Q: How does a small protein grip a surface where nonpolar patches lie among charged side chains? The target is a phosphoglycolate phosphatase from Saprospirales, and the binder is a 66-residue minibinder.

Target: MSWQGIVFDLDGTLVDTEPLHRDAWLETLSHYHLNYDEEWFNQWIGHSDRGLARWVIENVLQDKDIEVLLDGKRKRYYQLASEFTPMFRGVGEALPILAGKFILGIATNSSDADAAAVFQSARIDSYFKAIVTSSKVAEMKPAPDVYLEASQQLHLDPKKLIAVEDSPAGIEAAQQAGLYTLGVGNSHPVEKLKADRVFPTTYDALLWLNK

Starting binder: QERRFRARDELDDFVRAFDVDFDEVLAAFHEEYGDDDGDDDDDLFDSDELNLFFRFVLEYLRQLRQ

Predicted complex (target, then binder):
């Protein structure tokens, strides 16, 4: 069976954005005189921005508008990501080579705005024929929507596509869409990744794809 | 019928984070690629137009920040 395309998850797979979200949150909350640190933020890893914002409004700030809090965090995140978004090892070197062999896409739970901020500094967007964000679909991962839309924009049957994912939800989304799945242990222990193949890191998966 | 997207809803917050007026970016886009028949809904795009606009915004902001 010959693969024709690869659809990559963005955050946690190609780019290491979790520290940027943390920094944006800690700075934003400091403007409300909530001087939390990295250790405090660890409890929120894996939670949505709205989930954290709702908790802060309901338990600490109470009289503040949740949308104003979220807007402040998003604006700071856009600035930080646009200044510098770190890529995982091997990504910058592998994508040009893989784009010569495969048709490439992105399927992400990030919004258009979040993805745009990442691409301002991590200039890999030109390698991808399709960039599918949560803004363009009805349901986020683990629903298959982003992967089905990527398949459509690439003009390739899902059965001809490989997905690369760092999360259980993303692997589920790709499998429901019918893609072959590679899991990468950047964010979750590899034993939690129920993919067709699992690698310790994105770099290992990229070496395998380049063979 | 094809799904339509309000580009302002998707990208205004992002461009405003750099003190850029969304309407200026939208006007520059239409100057480059032409208006959609002069309709009041200048930022109501199908999927292909939204993808093109997304990439235009990336390049537009890159040039301003040099």
């Amino acid at each position: 069976m010959s693969w024709q395309g690869i659809v990559f998850d963005l955050d946690g797979t190609l780019v290491d954005t979790e520290p940027l979200h943390r920094d944006a949150w800690l700075e934003t909350l400091s403007h409300y005189h909530l001087n939390y640190d990295e250790e405090w933020f660890n409890q929120w890893i894996g939670h949505s921005d709205r989930g954290l914002a709702r908790w802060v409004i309901e338990n600490v700030l109470q009289d503040k508008d949740i949308e104003v809090l979220l807007d402040g965090k998003r604006k700071r995140y856009y600035q930080l990501a646009s200044e510098f978004t770190p890529m995982f090892r091997g990504v910058g070197e592998a994508l040009p080579i893989l784009a010569g062999k495969f048709i490439l896409g992105i399927a992400t739970n990030s919004s258009d705005a979040d993805a745009a901020a990442v691409f301002q500094s991590a200039r890999i967007d030109s390698y991808f024929k399709a960039i599918v964000t949560s803004s363009k679909v009805a349901e986020m991962k683990p629903a298959p929507d982003v992967y089905l839309e990527a398949s459509q924009q690439l003009h390739l049957d899902p059965k001809k596509l490989i997905a690369v994912e760092d999360s259980p939800a993303g692997i589920e989304a790709a499998q429901q869409a019918g893609l072959y799945t590679l899991g990468v242990g950047n964010s979750h222990p590899v034993e939690k990744l129920k993919a067709d193949r699992v690698f310790p890191t994105t770099y290992d998966a990229l070496l395998w794809l380049n063979k | 019928q094809e799904r339509r997207f309000r580009a302002r809803d998707e990208l205004d917050d992002f461009v405003r984070a750099f003190d850029v007026d969304f309407d200026e970016v939208l006007a520059a886009f239409h100057e480059e690629y032409g208006d959609d028949d002069g309709d009041d809904d200048d930022d109501l795009f199908d999927s292909d137009e939204l993808n093109l606009f997304f990439r235009f915004v990336l390049e537009y902001l890159r040039q301003l920040r040099q």

A: It has to cover those patches while accommodating the charges around them, here mainly with helices 1 and 3. Every structure and outcome that follows is computed, with nothing measured in a lab.

Q: Is binding lost with A17L?

A: Yes, predicted binding falls sharply. In helix 1, A17 rests against the target's Y78. Leucine meets the target's D71 and R74 instead, and the binder shifts, suggesting that the larger side chain does not fit the original arrangement. Alanine stays.

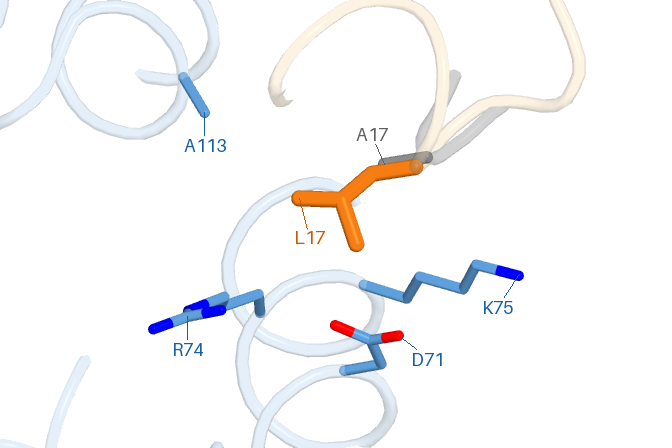
A17L near the target's D71, R74 and K75, with the old binder laid onto the new pose, the old side chain gray, the new one orange and target residues blue. Dashes in these pictures mark polar contacts in a single prediction; the text follows the consensus of the predictions, so the two can differ.

Q: A colleague thinks the R62H variant binds more poorly than the best design so far. Is that true?

A: Yes, much more poorly in the prediction. R62, in helix 3, forms a salt bridge with the target's D125 and a hydrogen bond to its F119 backbone, despite lying against the positive R123. Histidine yields no reliable binding pose, probably because it lacks arginine's reach and charge.

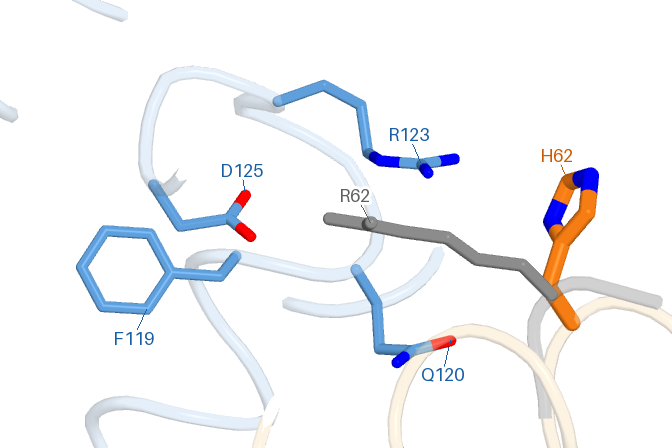
R62H beside the target's F119, R123 and D125.

Q: Does L50S make a better or a worse binder?

A: A better one, as modelled. L50 in helix 3 lies against the target's K136, whereas serine hydrogen-bonds to it. A small polar group plausibly suits the lysine's charged tip. L50S is carried forward.

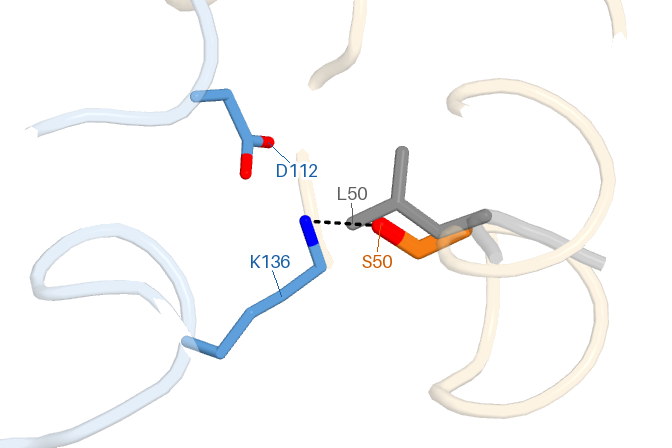
L50S with the target's D112 and K136.

Q: Is D13L neutral for binding?

A: No, it is predicted to help. D13 in helix 1 puts a negative charge near the target's D71. Leucine removes that likely repulsion and nestles against the target's D71, R74, K75 and Y78, where the aromatic ring and the stems of the long side chains offer nonpolar surface. The best design so far becomes L50S+D13L.

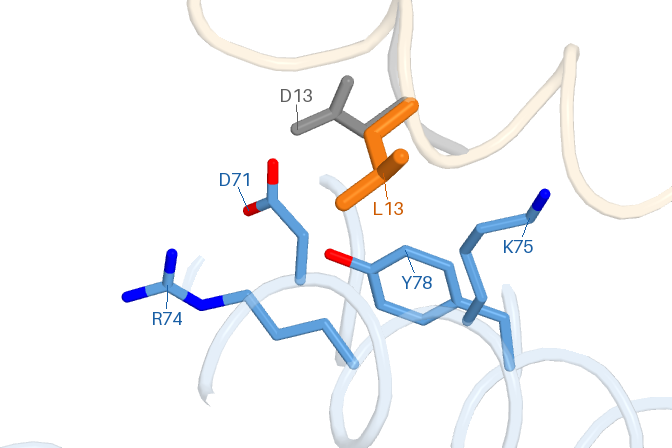
D13L among the target's D71, R74, K75 and Y78.

Q: Does L61V hold the target more firmly than that design does?

A: No, about as firmly, by the prediction. Both side chains touch the target's Q120 from helix 3, so the shorter one seems sufficient. With no clear gain, leucine stays.

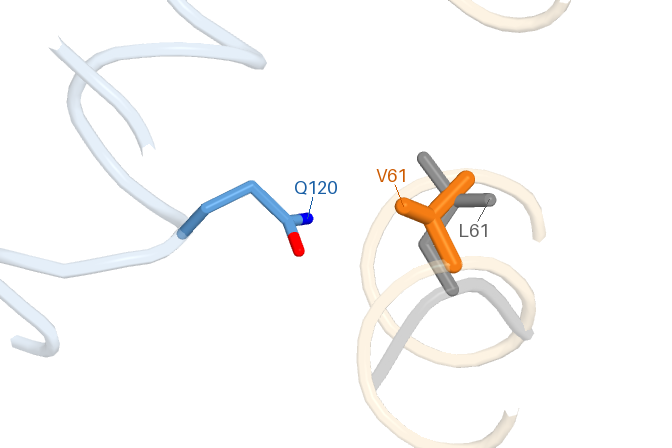
L61V next to the target's Q120.

Q: Does N51L cost any binding?

A: Yes, the computed loss is large. In the best design so far, N51 in helix 3 only grazes the target's K136 and Q153. Leucine lands on the target's A115 and A116 as the binder shifts, and the binder's F5 loses K136. The new nonpolar contact seems to come at the expense of the original fit.

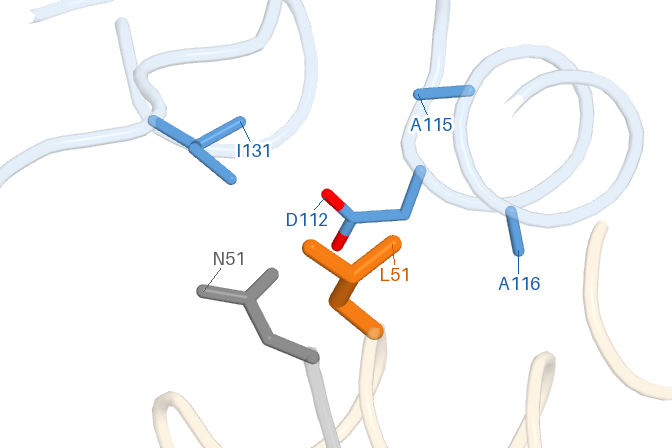
N51L near the target's D112, A115, A116 and I131, with the old binder laid onto the new pose.

Q: My colleague expects R16D to bind less well than the best design so far. Do the predictions agree?

A: No, predicted binding is comparable. R16 in helix 1 hardly reaches the target's K75, while aspartate forms a salt bridge with it. Such a pair may gain little over interacting with water. The mutation is not kept.

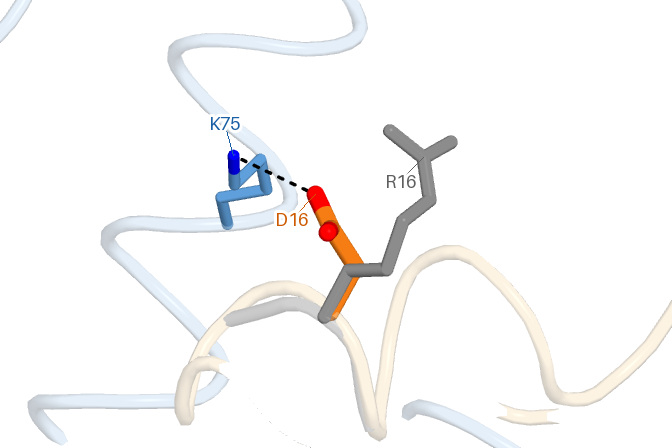
R16D beside the target's K75.

Q: Is the binder better or worse with L11E?

A: Far worse, as computed. L11 in helix 1 sits against the target's D112 and A113. Glutamate gives up that packing and brings its charge close to D112, which probably repels it.

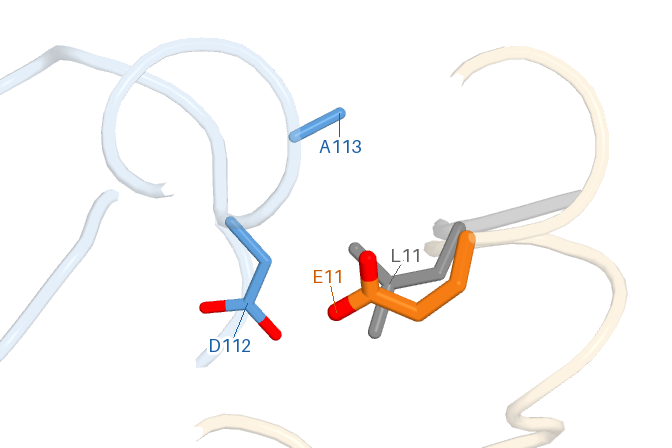
L11E with the target's D112 and A113.

Q: Is F54H a neutral change?

A: No, it is predicted to be very damaging. From helix 3, F54 fills a largely nonpolar patch formed by the target's A115, A116, F119 and I131, with D112 alongside. With histidine, no dependable pose emerges. A smaller, polar ring is presumably a poor match for that surface.

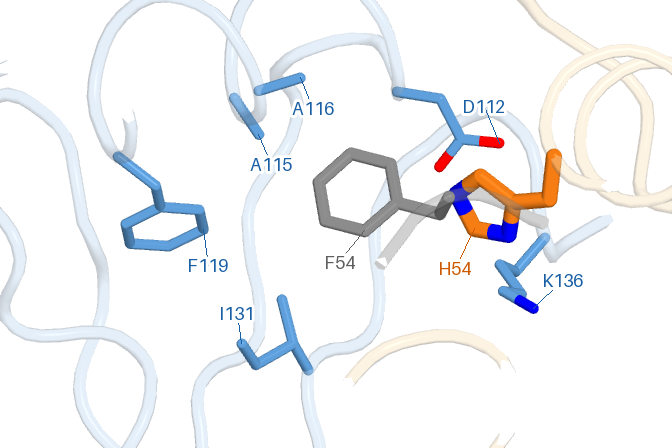
F54H at the target's D112, A115, A116, F119 and I131.

Q: Is the target held more firmly with R55L?

A: No, less firmly in the model. R55 in helix 3 hydrogen-bonds to the target's backbone at D125 and F128 and leans on its I131. Leucine cannot make those bonds and keeps no lasting contact with the target.

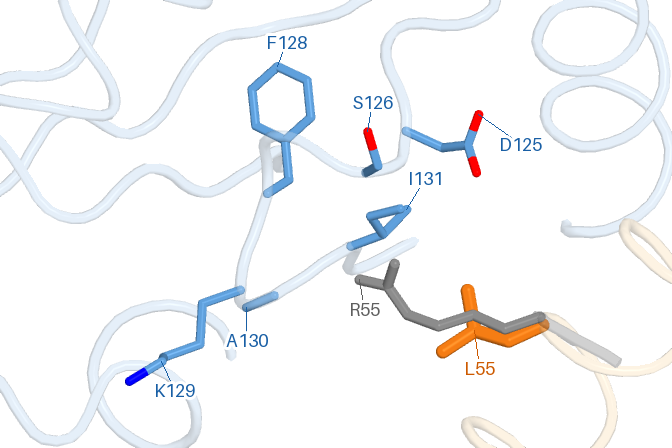
R55L near the target's D125, F128 and I131.

Q: And is binding lost with R55K?

A: Yes, predicted binding declines. Lysine keeps the positive charge but merely brushes the target's F128, without the backbone bonds. Taken with R55L, this suggests that the site needs arginine's long reach and broad hydrogen-bonding tip. R55 stays.

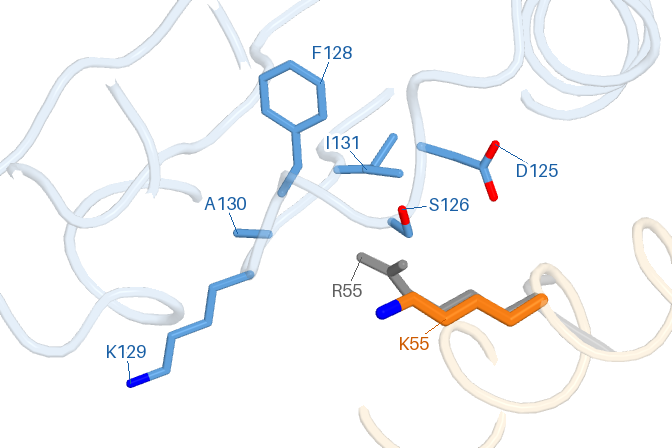
R55K near the target's D125, F128 and I131.

Q: Is my colleague right that R65L binds more weakly than the best design so far?

A: No, the two are predicted to bind similarly. R65, near the binder's C-terminus, hydrogen-bonds to the target's Q120, while leucine has no persistent partner. That bond appears dispensable, but the mutation brings no gain and is dropped.

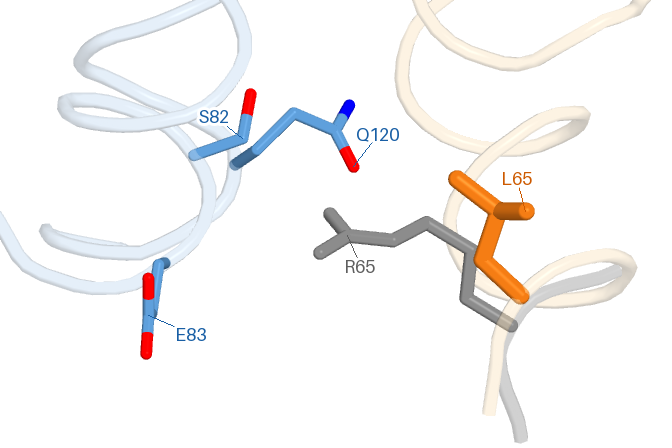
R65L with the target's S82, E83 and Q120.

Q: Does L13V improve the binder or worsen it?

A: It worsens predicted binding. Valine keeps the target's Y78 but loses the contacts leucine makes with D71, R74 and K75. Since valine is also uncharged, leucine's advantage over aspartate probably involves reach as well as the removal of charge.

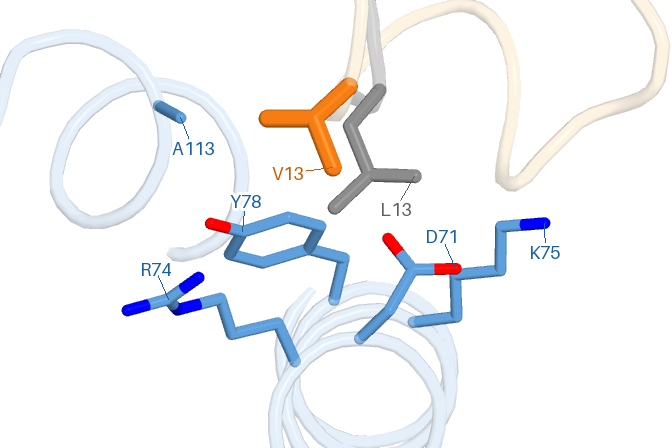
L13V among the target's D71, R74, K75 and Y78.

Q: Is R16W neutral as far as binding goes?

A: No, the modelled effect is strongly harmful. Tryptophan lies against the target's K75, which arginine scarcely touches, but the binder's L13 loses K75 and its L11 loses the target's A113. Since aspartate is tolerated here, the bulky ring may be disturbing nearby packing.

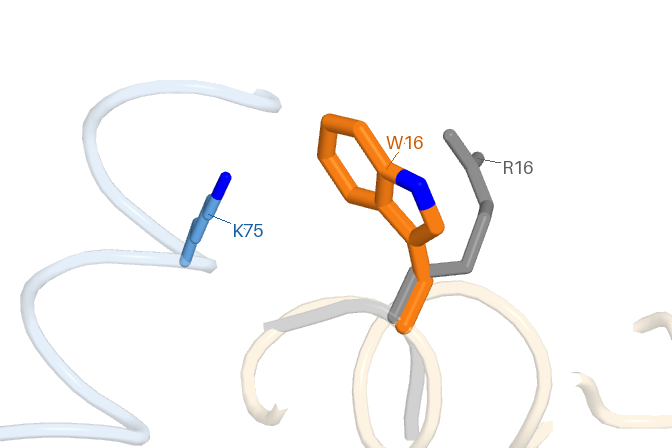
R16W beside the target's K75.

Q: Does N51I give a firmer hold than the best design so far?

A: No, a far weaker one is predicted. Unlike the lightly engaged asparagine, isoleucine presses on the target's D112, A116 and I131, while the binder's S50 and R55 lose their packing on the target's K136 and I131, respectively. As with leucine, a branched nonpolar group here seems to disrupt more useful contacts.

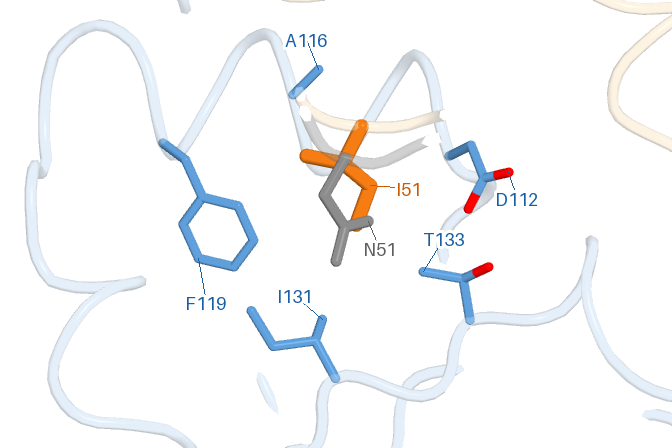
N51I near the target's D112, A116, F119 and I131, with the old binder laid onto the new pose.

Q: Does binding suffer with F14V?

A: Yes, it is predicted to weaken. F14 in helix 1 spans the target's Y78, A113, A116 and A117. Valine retains only Y78 and A113, so it is probably too small to cover the alanine-rich surface.

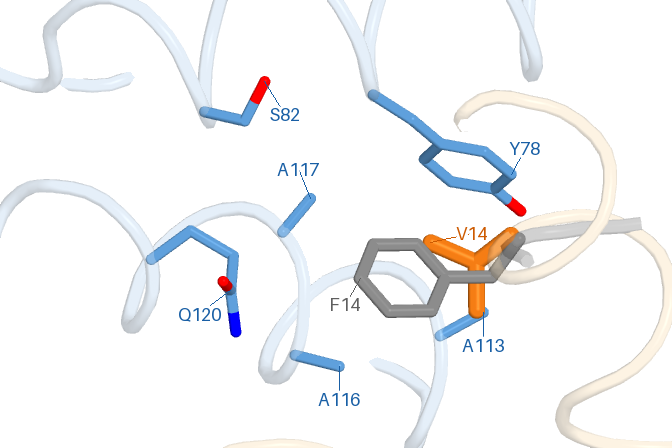
F14V with the target's Y78, A113, A116 and A117.

Q: My colleague suspects that F54Y binds more poorly than the best design so far. Is that so?

A: Yes, far more poorly, as modelled. Tyrosine hydrogen-bonds to the target's backbone at D112 and A116 but loses phenylalanine's packing on A115, F119 and I131. Satisfying the hydroxyl may draw the ring off that patch. Like histidine, it points to a preference for a fully nonpolar ring.

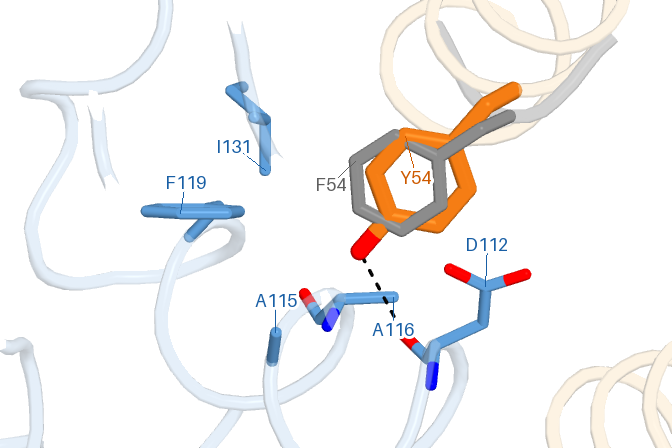
F54Y at the target's D112, A115, A116, F119 and I131.

Q: Which design is best overall?

A: The one carrying L50S+D13L. It is predicted to bind far better than the starting design, with a confidently modelled interface.

Final binder: QERRFRARDELDLFVRAFDVDFDEVLAAFHEEYGDDDGDDDDDLFDSDESNLFFRFVLEYLRQLRQ

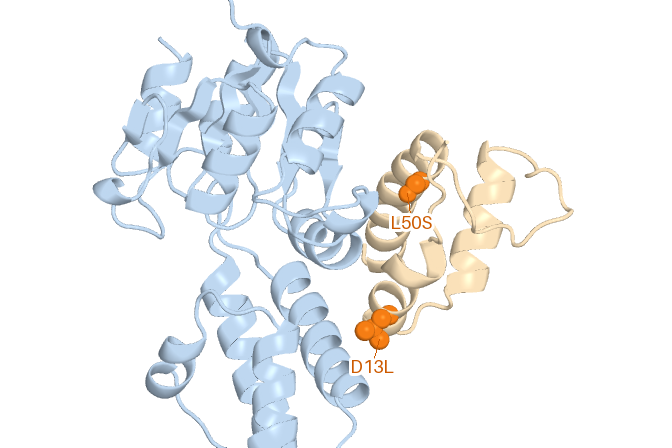
The whole final complex, with the target pale blue, the binder pale orange and the side chains changed by L50S+D13L as orange spheres.

Q: What does this target want from a binder?

A: The predictions favor a nonpolar center, with the binder's F54 on the target's A115, A116, F119 and I131, and its F14 across Y78 and the neighboring alanines. Leucines suit binder positions 11 and 13, where they can pack beside the target's aspartates without adding charge.

Around that center, they favor arginine at binder positions 55 and 62, reaching the target's backbone and D125, and serine at 50, bonding to the target's K136. Binder positions 61 and 65 look more forgiving.

They disfavor negative charge facing the target's D71 or D112, polar rings at binder position 54, and valine at 13 or 14. They also disfavor tryptophan at 16 and leucine at 17, as well as leucine or isoleucine at 51, all of which make new contacts while existing ones are lost.